Substitutions in a nanobody against a Streptomyces peptidase inhibitor

Target, the Streptomyces peptidase inhibitor: MRTRAAIGAAAAAAFATVLVNAPGAAAEADPPGCGKEYFCAYSGENQTGQLVLKTKGNWSGSVAFRSAFNNGVRFPGADHVNVTYTVEGGTETACLHYNPGPGAYKANAVPGTRVVKVVWRGEC

Starting nanobody, numbered sequentially along the chain: EVQLVESGGGLVQAGGSLRLSCVASGITIDNRQMAWYRQPPGNERDWVATIYEGVGEYADSVKGRFTVSRDNAKNTLYLQMNSLEPEDTATYYCWDQDSRIWGQGTLVTVSS

Predicted starting complex, target first:
């Protein structure tokens, strides 16, 4: 019998959160093609490559990506994003803060990660 | 075109109850993420409650007193407000996440 506990832990690392020190209240400049109020995903790390997903609303699908950025603005109740993604047979959900934090609002993903659902929410 | 129309506001004494309604047109509300917000006089609009996939989430200030629900057959979102306090006085707005459309609002005044 194979245990599933170790796979779950590894899947959480696939959508690694880059810890961003929150220096102040000022938002980070818009990433390429990702205006205010959008959640965006890119084919390269650190918001590089092609813009492969851009949404102001809830979204479902399946799109390969290497980085994500929540360029939401403060809107209590609807400014954080639950991002559901698949990697190596697992499905996980991470919550991204709006830009500029103080919580993490951007992240990189390991190769083979696909975003399948984006749901706007309040505080993580 | 999406439209949201709130009703059910009015004057009520502290400790009382009201039920707000939000009738939607141009969308079917089934499984949609929808919310109630309120704007107290002279203040910014605050989040009150959200419903998504049959689950309600609430701001701390209303938790345990307010309940968000929907009737899919009537295409209507509800906010049941119990144990009302003067601090609940505000214009209440219905909001739809995906269309980002607001209703015009309904005024609730809670007197002591």
């Amino acid at each position: 019998m194979r245990t599933r506990a170790a796979i779950g832990a590894a899947a959480a690392a696939a959508f690694a959160t880059v810890l961003v020190n929150a220096p102040g209240a000022a938002a980070e400049a818009d990433p390429p093609g990702c205006g205010k109020e959008y959640f965006c995903a890119y084919s390269g790390e650190n918001q590089t490559g092609q813009l492969v997903l851009k949404t102001k609303g809830n979204w479902s699908g399946s799109v390969a990506f290497r980085s994500a950025f929540n360029n939401g603005v403060r809107f209590p109740g609807a400014d954080h994003v639950n991002v559901t993604y698949t990697v190596e047979g697992g499905t996980e959900t991470a919550c991204l803060h709006y830009n500029p934090g103080p919580g993490a609002y951007k992240a990189n993903a390991v190769p083979g990660t696909r975003v399948v659902k984006v749901v706007w929410r309040g505080e993580c | 075109e999406v439209q949201l129309v709130e009703s059910g506001g009015g004057l009520v004494q502290a400790g009382g109850s009201l039920r707000l309604s939000c009738v939607a047109s141009g969308i079917t509300i089934d499984n949609r993420q929808m919310a109630w917000y309120r704007q107290p006089p002279g203040n910014e609009r605050d989040w009150v409650a959200t419903i998504y996939e049959g689950v309600g989430e609430y701001a701390d200030s209303v938790k345990g007193r307010f309940t968000v629900s929907r009737d899919n057959a009537k295409n209507t979102l509800y906010l049941q407000m119990n144990s009302l306090e003067p601090e609940d006085t505000a214009t209440y707005y219905c909001w739809d996440q995906d269309s980002r459309i607001w209703g015009q609002g309904t005024l609730v005044t809670v007197s002591s």

All structures and binding effects here were predicted from modelled interfaces, not measured.

With the starting design as the baseline, T50V/Y52F/E53D sharply lowered predicted affinity. In the nanobody's CDR2, T50 had grazed target G77, Y52 had packed on target V119, and E53 had formed a salt bridge with target K117. The candidate had no reliable pose, perhaps because it lost hydroxyls and shortened the acid reaching for K117.

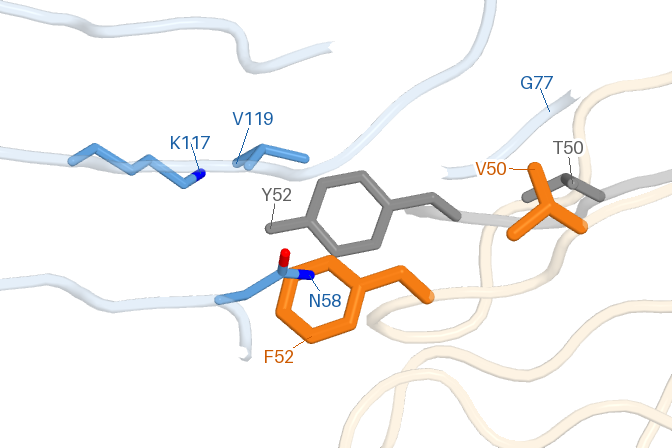
Y52F and T50V near target G77, K117 and V119, with old side chains gray, new ones orange and target residues blue. In every panel, a dashed line is a polar contact in that particular model; only those that persist from model to model count as bonds in the text.

The Q33G/Q97W/R100Y candidate was predicted to bind far more weakly than the starting design. CDR1's Q33 had hydrogen-bonded to target N58 and the W120 backbone, while CDR3's Q97 lay against W120 and R100 paired with target E37. Glycine cannot make those side-chain bonds and tyrosine lacks the charge, which may explain why no dependable complex emerged.

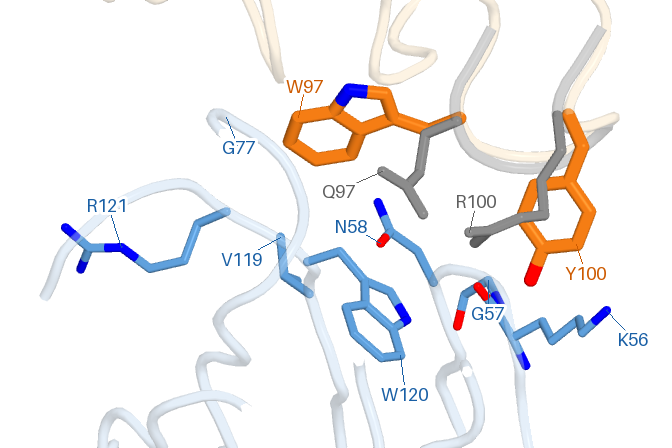
R100Y and Q97W, overlaid on the earlier pose, near target K56, N58 and W120.

The predicted affinity of Y52R/Q97L/D98Y sank far below the baseline. It replaced the ring on target V119, the glutamine on W120 and the CDR3 aspartate bonded to the N58 backbone. Its placement was too uncertain to single out a cause.

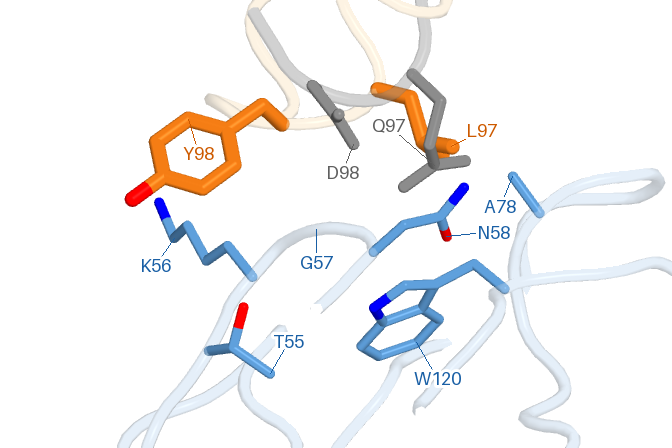
Q97L and D98Y near target G57, N58 and W120.

Modelling estimated that Q33N/E57D/Q97H boosted binding. The shorter N33 kept the bond to the target's W120 backbone but lost N58, H97 set a ring against W120, and CDR2's D57 brushed target G122 and E123, where E57 had made no lasting contact. Elsewhere, nanobody T50 gained a hydrogen bond to the G77 backbone, Y52 packed on R121 and E53 on V119, while framework E44 lost its salt bridge to target R74. CDR2 seemed to sit more snugly, though no single substitution could be credited. This became the working design.

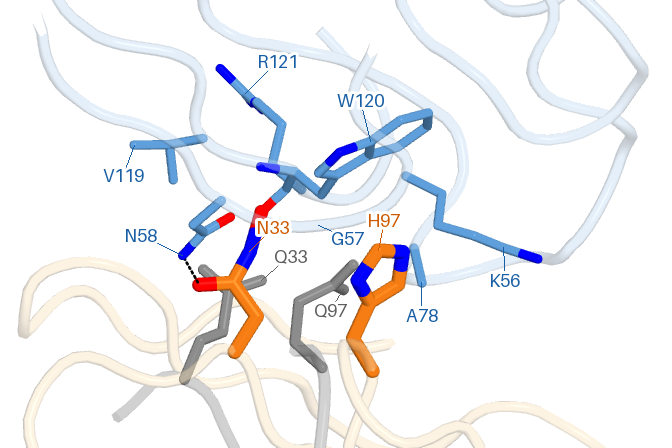
Q33N and Q97H near target N58, A78 and W120.

For N33K/Y52N, predicted binding deteriorated greatly, and no convincing pose was found. Nanobody N33 had bonded to the target's W120 backbone and Y52 had covered V119 and R121. Lysine may have been unwelcome near the positive R121, and asparagine offered much less packing surface than tyrosine.

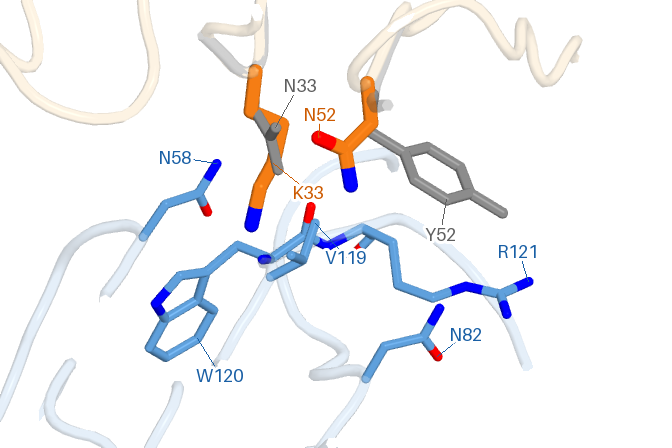
N33K and Y52N, overlaid on the earlier pose, near target V119, W120 and R121.

N33E/D57E gave a much worse predicted binder, with no settled placement. Since E57 merely restored the starting residue, suspicion fell on position 33, where a carboxylate could not donate a hydrogen bond to the target's W120 backbone as an amide could.

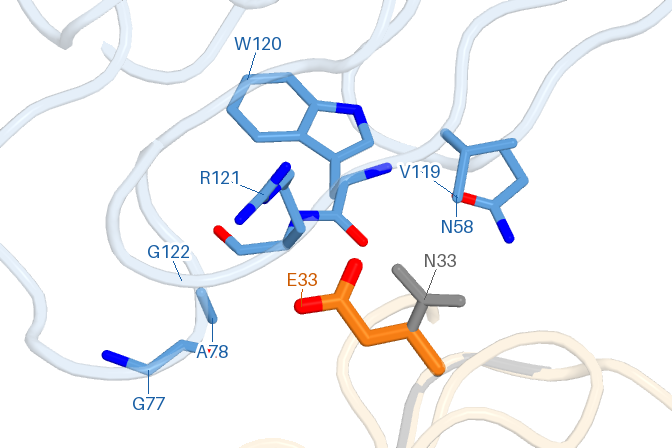
N33E, overlaid on the earlier pose, near target N58, W120 and R121.

Relative to the working design, G54D/D98L raised predicted affinity. Position 54 in CDR2 made no steady contact before or after. D98 had packed on target G57 and bonded to the N58 backbone, whereas L98 only skimmed G57, so these contacts did not explain the gain. Both substitutions were carried into the working design.

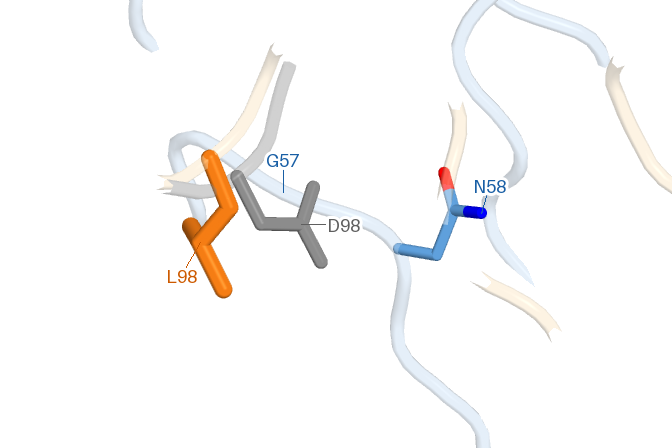
D98L near target G57 and N58.

Computed binding of N31Y/N33D was far weaker than that of the working design, and the pose was unresolved. In that design's CDR1, the N31 backbone and N33 both bonded to target N58, and N33 also to the W120 backbone. Aspartate removed a hydrogen-bond donor, and the bulky tyrosine may have disturbed the loop.

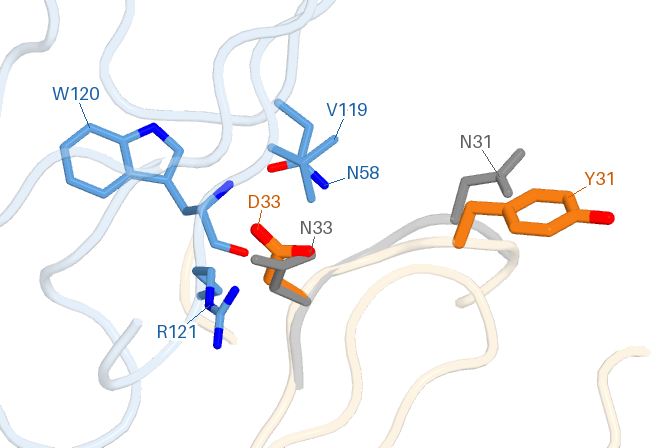
N33D and N31Y, overlaid on the earlier pose, near target N58 and W120.

The modelled affinity of Y52H/W95E/H97S fell far below the working design's, and the nanobody bound in a different pose. Y52 had packed on target V119 and R121 and hydrogen-bonded to R121, but H52 lay on A78 and W120. In CDR3, E95 kept W95's contact with target F75 but lost A78, and S97 left A78 and W120 for E37 and F75. The larger rings had probably helped hold the original orientation.

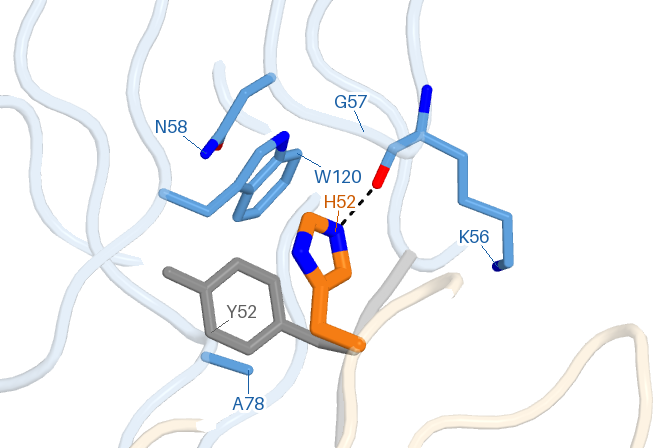
Y52H, with the old binder laid onto the new pose, near target N58, A78 and W120.

T50Y/Y52N was estimated to diminish binding severely, leaving no trustworthy pose. Tyrosine may have been too large where T50 had bonded to the target's G77 backbone, while asparagine again removed the ring covering V119 and R121.

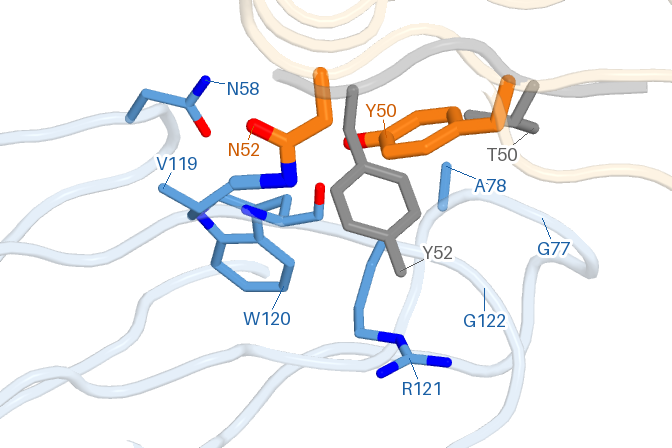
Y52N and T50Y near target G77, V119 and R121.

With N31Q/E53R/D57N, computed binding worsened greatly and the complex was poorly defined. The nanobody's contacts with target N58 through N31, and with G122 and E123 through D57, were at stake. The clearest chemical problem, though, was E53R, which put a positive charge where an acid had paired with target K117.

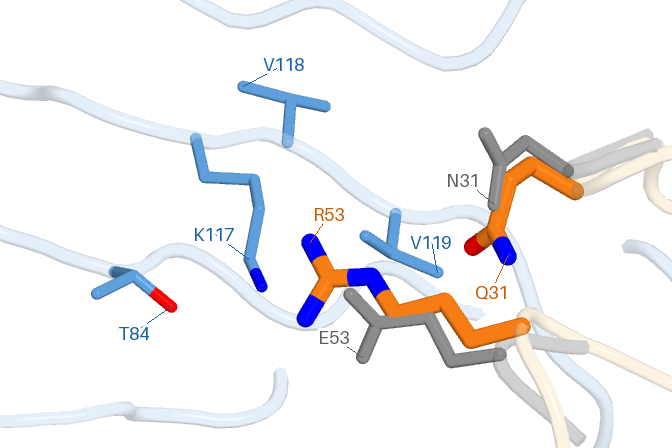
E53R and N31Q, overlaid on the earlier pose, near target K117 and V119.

N33L/Y52F/H97N made a much poorer predicted binder. Leucine gave up the hydrogen bonds to target N58 and W120, phenylalanine lacked the hydroxyl available to R121, and asparagine removed the ring on A78 and W120. Without a reliable pose, these effects could not be separated.

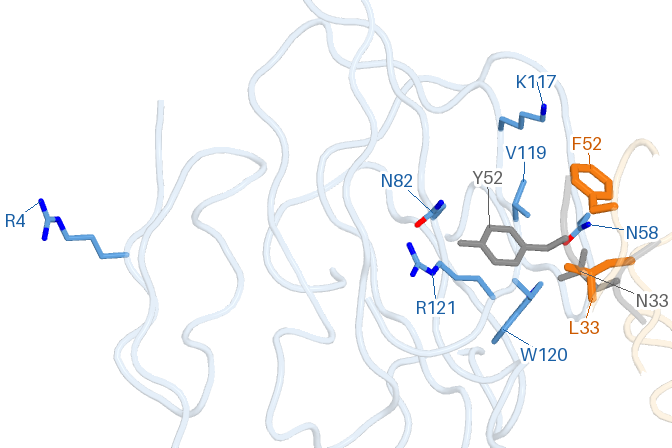
Y52F and N33L near target N58, V119, W120 and R121.

Against the working design, N33A/E53Y/L98Q steeply reduced predicted affinity and yielded no firm pose. L98 had only a slight contact with target G57, so the likelier costs were the small alanine beside W120 and the loss of the acid facing K117.

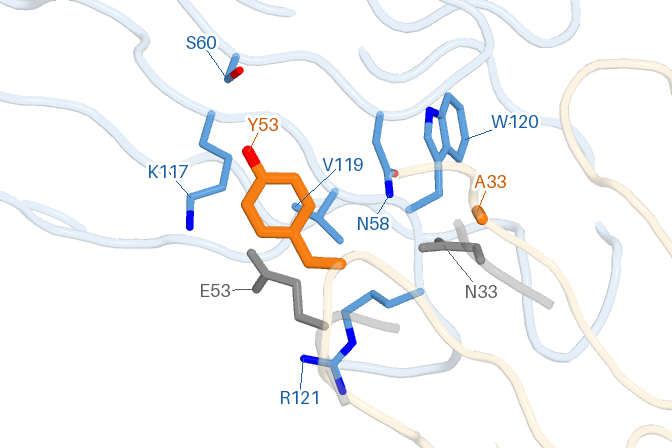
E53Y and N33A near target N58, K117 and W120.

The T50V/D57N candidate's predicted binding was far weaker, although it retained a pose. V50 packed on target G77 but could not make T50's backbone hydrogen bond, while N57 gained a bond to the target's E123 backbone. Threonine and valine are similar in shape, so the hydroxyl may have mattered, though losing D57's charge could also have contributed.

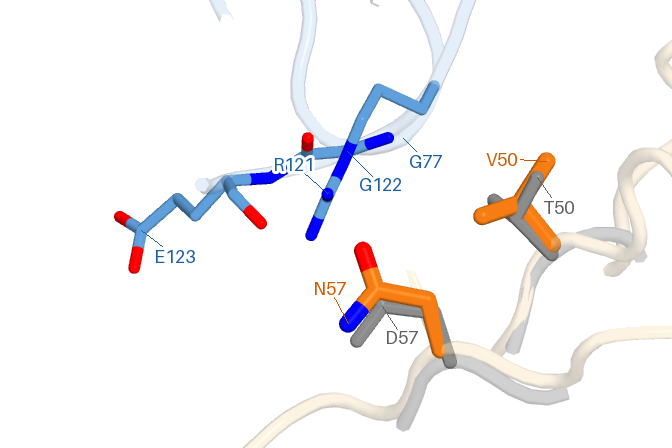
D57N and T50V near target G77, G122 and E123.

For Y52V/H97Q/L98S, computed affinity dropped well below the baseline, with no credible placement. Q97 had been tolerated in the starting design and L98 contributed little contact, which pointed toward valine being too short to span target V119 and R121.

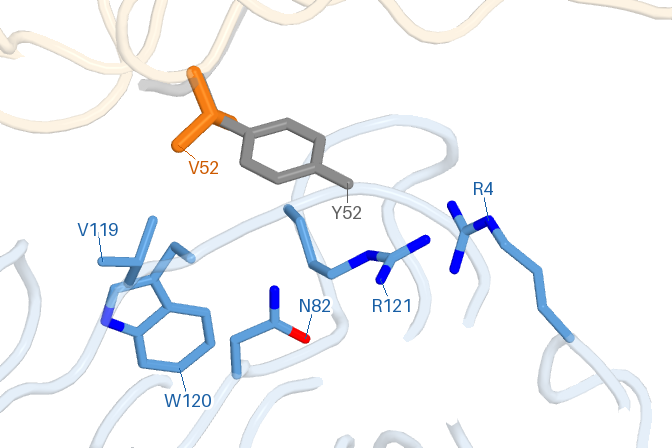
Y52V, overlaid on the earlier pose, near target V119 and R121.

Modelling indicated that D30S/N33Q/E53R weakened binding drastically, and the pose was uncertain. CDR1's D30 had no lasting target contact and Q33 was the starting residue, so the charge reversal opposite target K117 was again the main suspect.

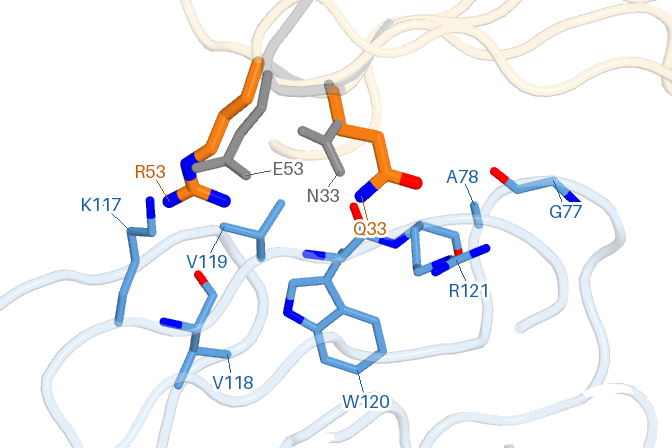
E53R and N33Q, overlaid on the earlier pose, near target K117, V119 and W120.

For N33E/Y52E/E53Y, predicted binding deteriorated sharply and no clear complex formed. Acids replaced the amide beside target W120 and the ring on V119 and R121, while the acid facing K117 disappeared. Extra negative charge nearby apparently could not replace those specific contacts.

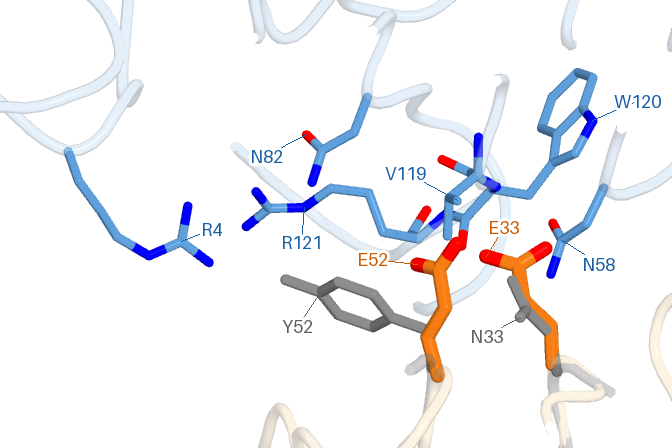
N33E and Y52E, overlaid on the earlier pose, near target V119, W120 and R121.

N33Q/Y52P/H97W was a far worse predicted binder, lacking a dependable pose. Proline removed the ring on target V119 and R121 and may have distorted CDR2, while tryptophan may have crowded the space H97 had filled by A78 and W120.

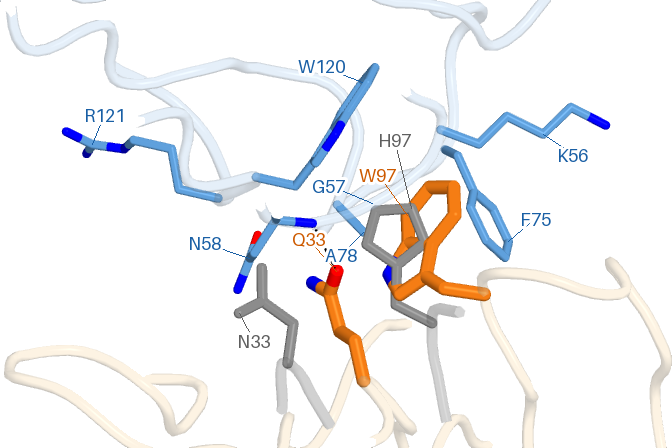
H97W and N33Q near target N58, A78 and W120.

With the working design as the baseline, N33L/R100K raised predicted affinity. L33 exchanged hydrogen bonds to target N58 and W120 for packing on A78, W120 and R121, suggesting that a nonpolar side chain could fill this site. K100 kept the salt bridge to target E37, without R100's close approach to the like-charged K56. Either change could have helped, and both were kept. L33's success here also suggested that the earlier N33L/Y52F/H97N candidate had suffered from its changes at 52 or 97.

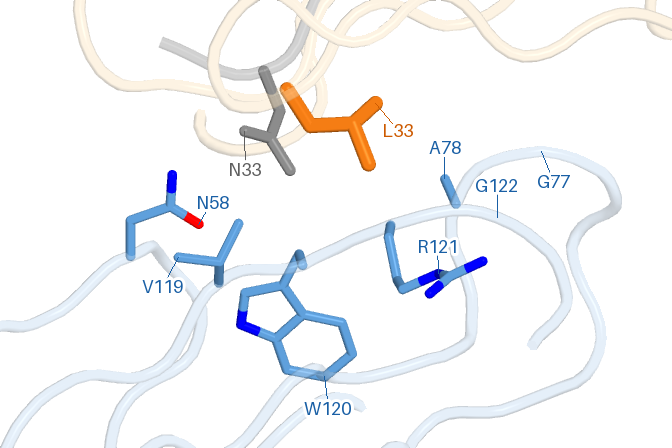
N33L near target A78, W120 and R121.

That candidate was the best overall. It carried Q33L/G54D/E57D/Q97H/D98L/R100K, had a confidently modelled interface and was predicted to bind far better than the starting design.

Final nanobody: EVQLVESGGGLVQAGGSLRLSCVASGITIDNRLMAWYRQPPGNERDWVATIYEDVGDYADSVKGRFTVSRDNAKNTLYLQMNSLEPEDTATYYCWDHLSKIWGQGTLVTVSS

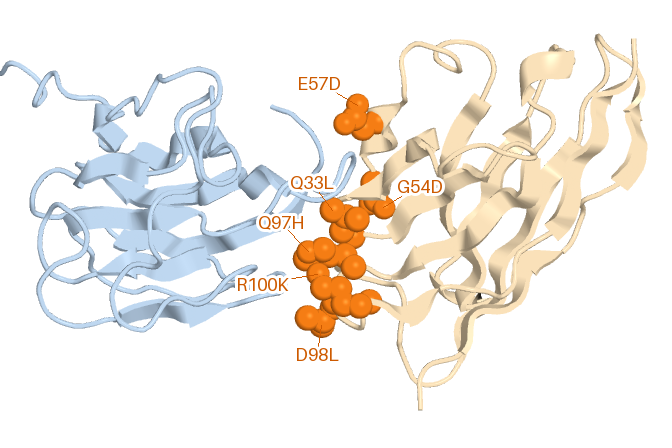
The final complex, with the target pale blue, the nanobody pale orange and side chains that differ from the start as orange spheres.

The predictions favor a binder that covers the target's F75–A78 loop and V119–R121 strand. Nanobody Y37, W47, W95 and W102 supplied aromatic packing on the loop and T50 a small hydroxyl for the G77 backbone. Along the strand, the favored residues were leucine at 33, histidine at 97 against W120, and tyrosine at 52, which both packed on and hydrogen-bonded to R121. Complementary charges flanked this core, with binder E53 facing K117 and K100 facing E37. The N31 backbone bonded to target N58 and L98 rested on K56.

The predictions argue against replacing Y52, placing charged or tiny residues at 33, losing the acid at 53 or the hydroxyl-bearing threonine at 50, and putting tryptophan at 97. Because every candidate combined substitutions, these preferences remain inferences from recurring patterns.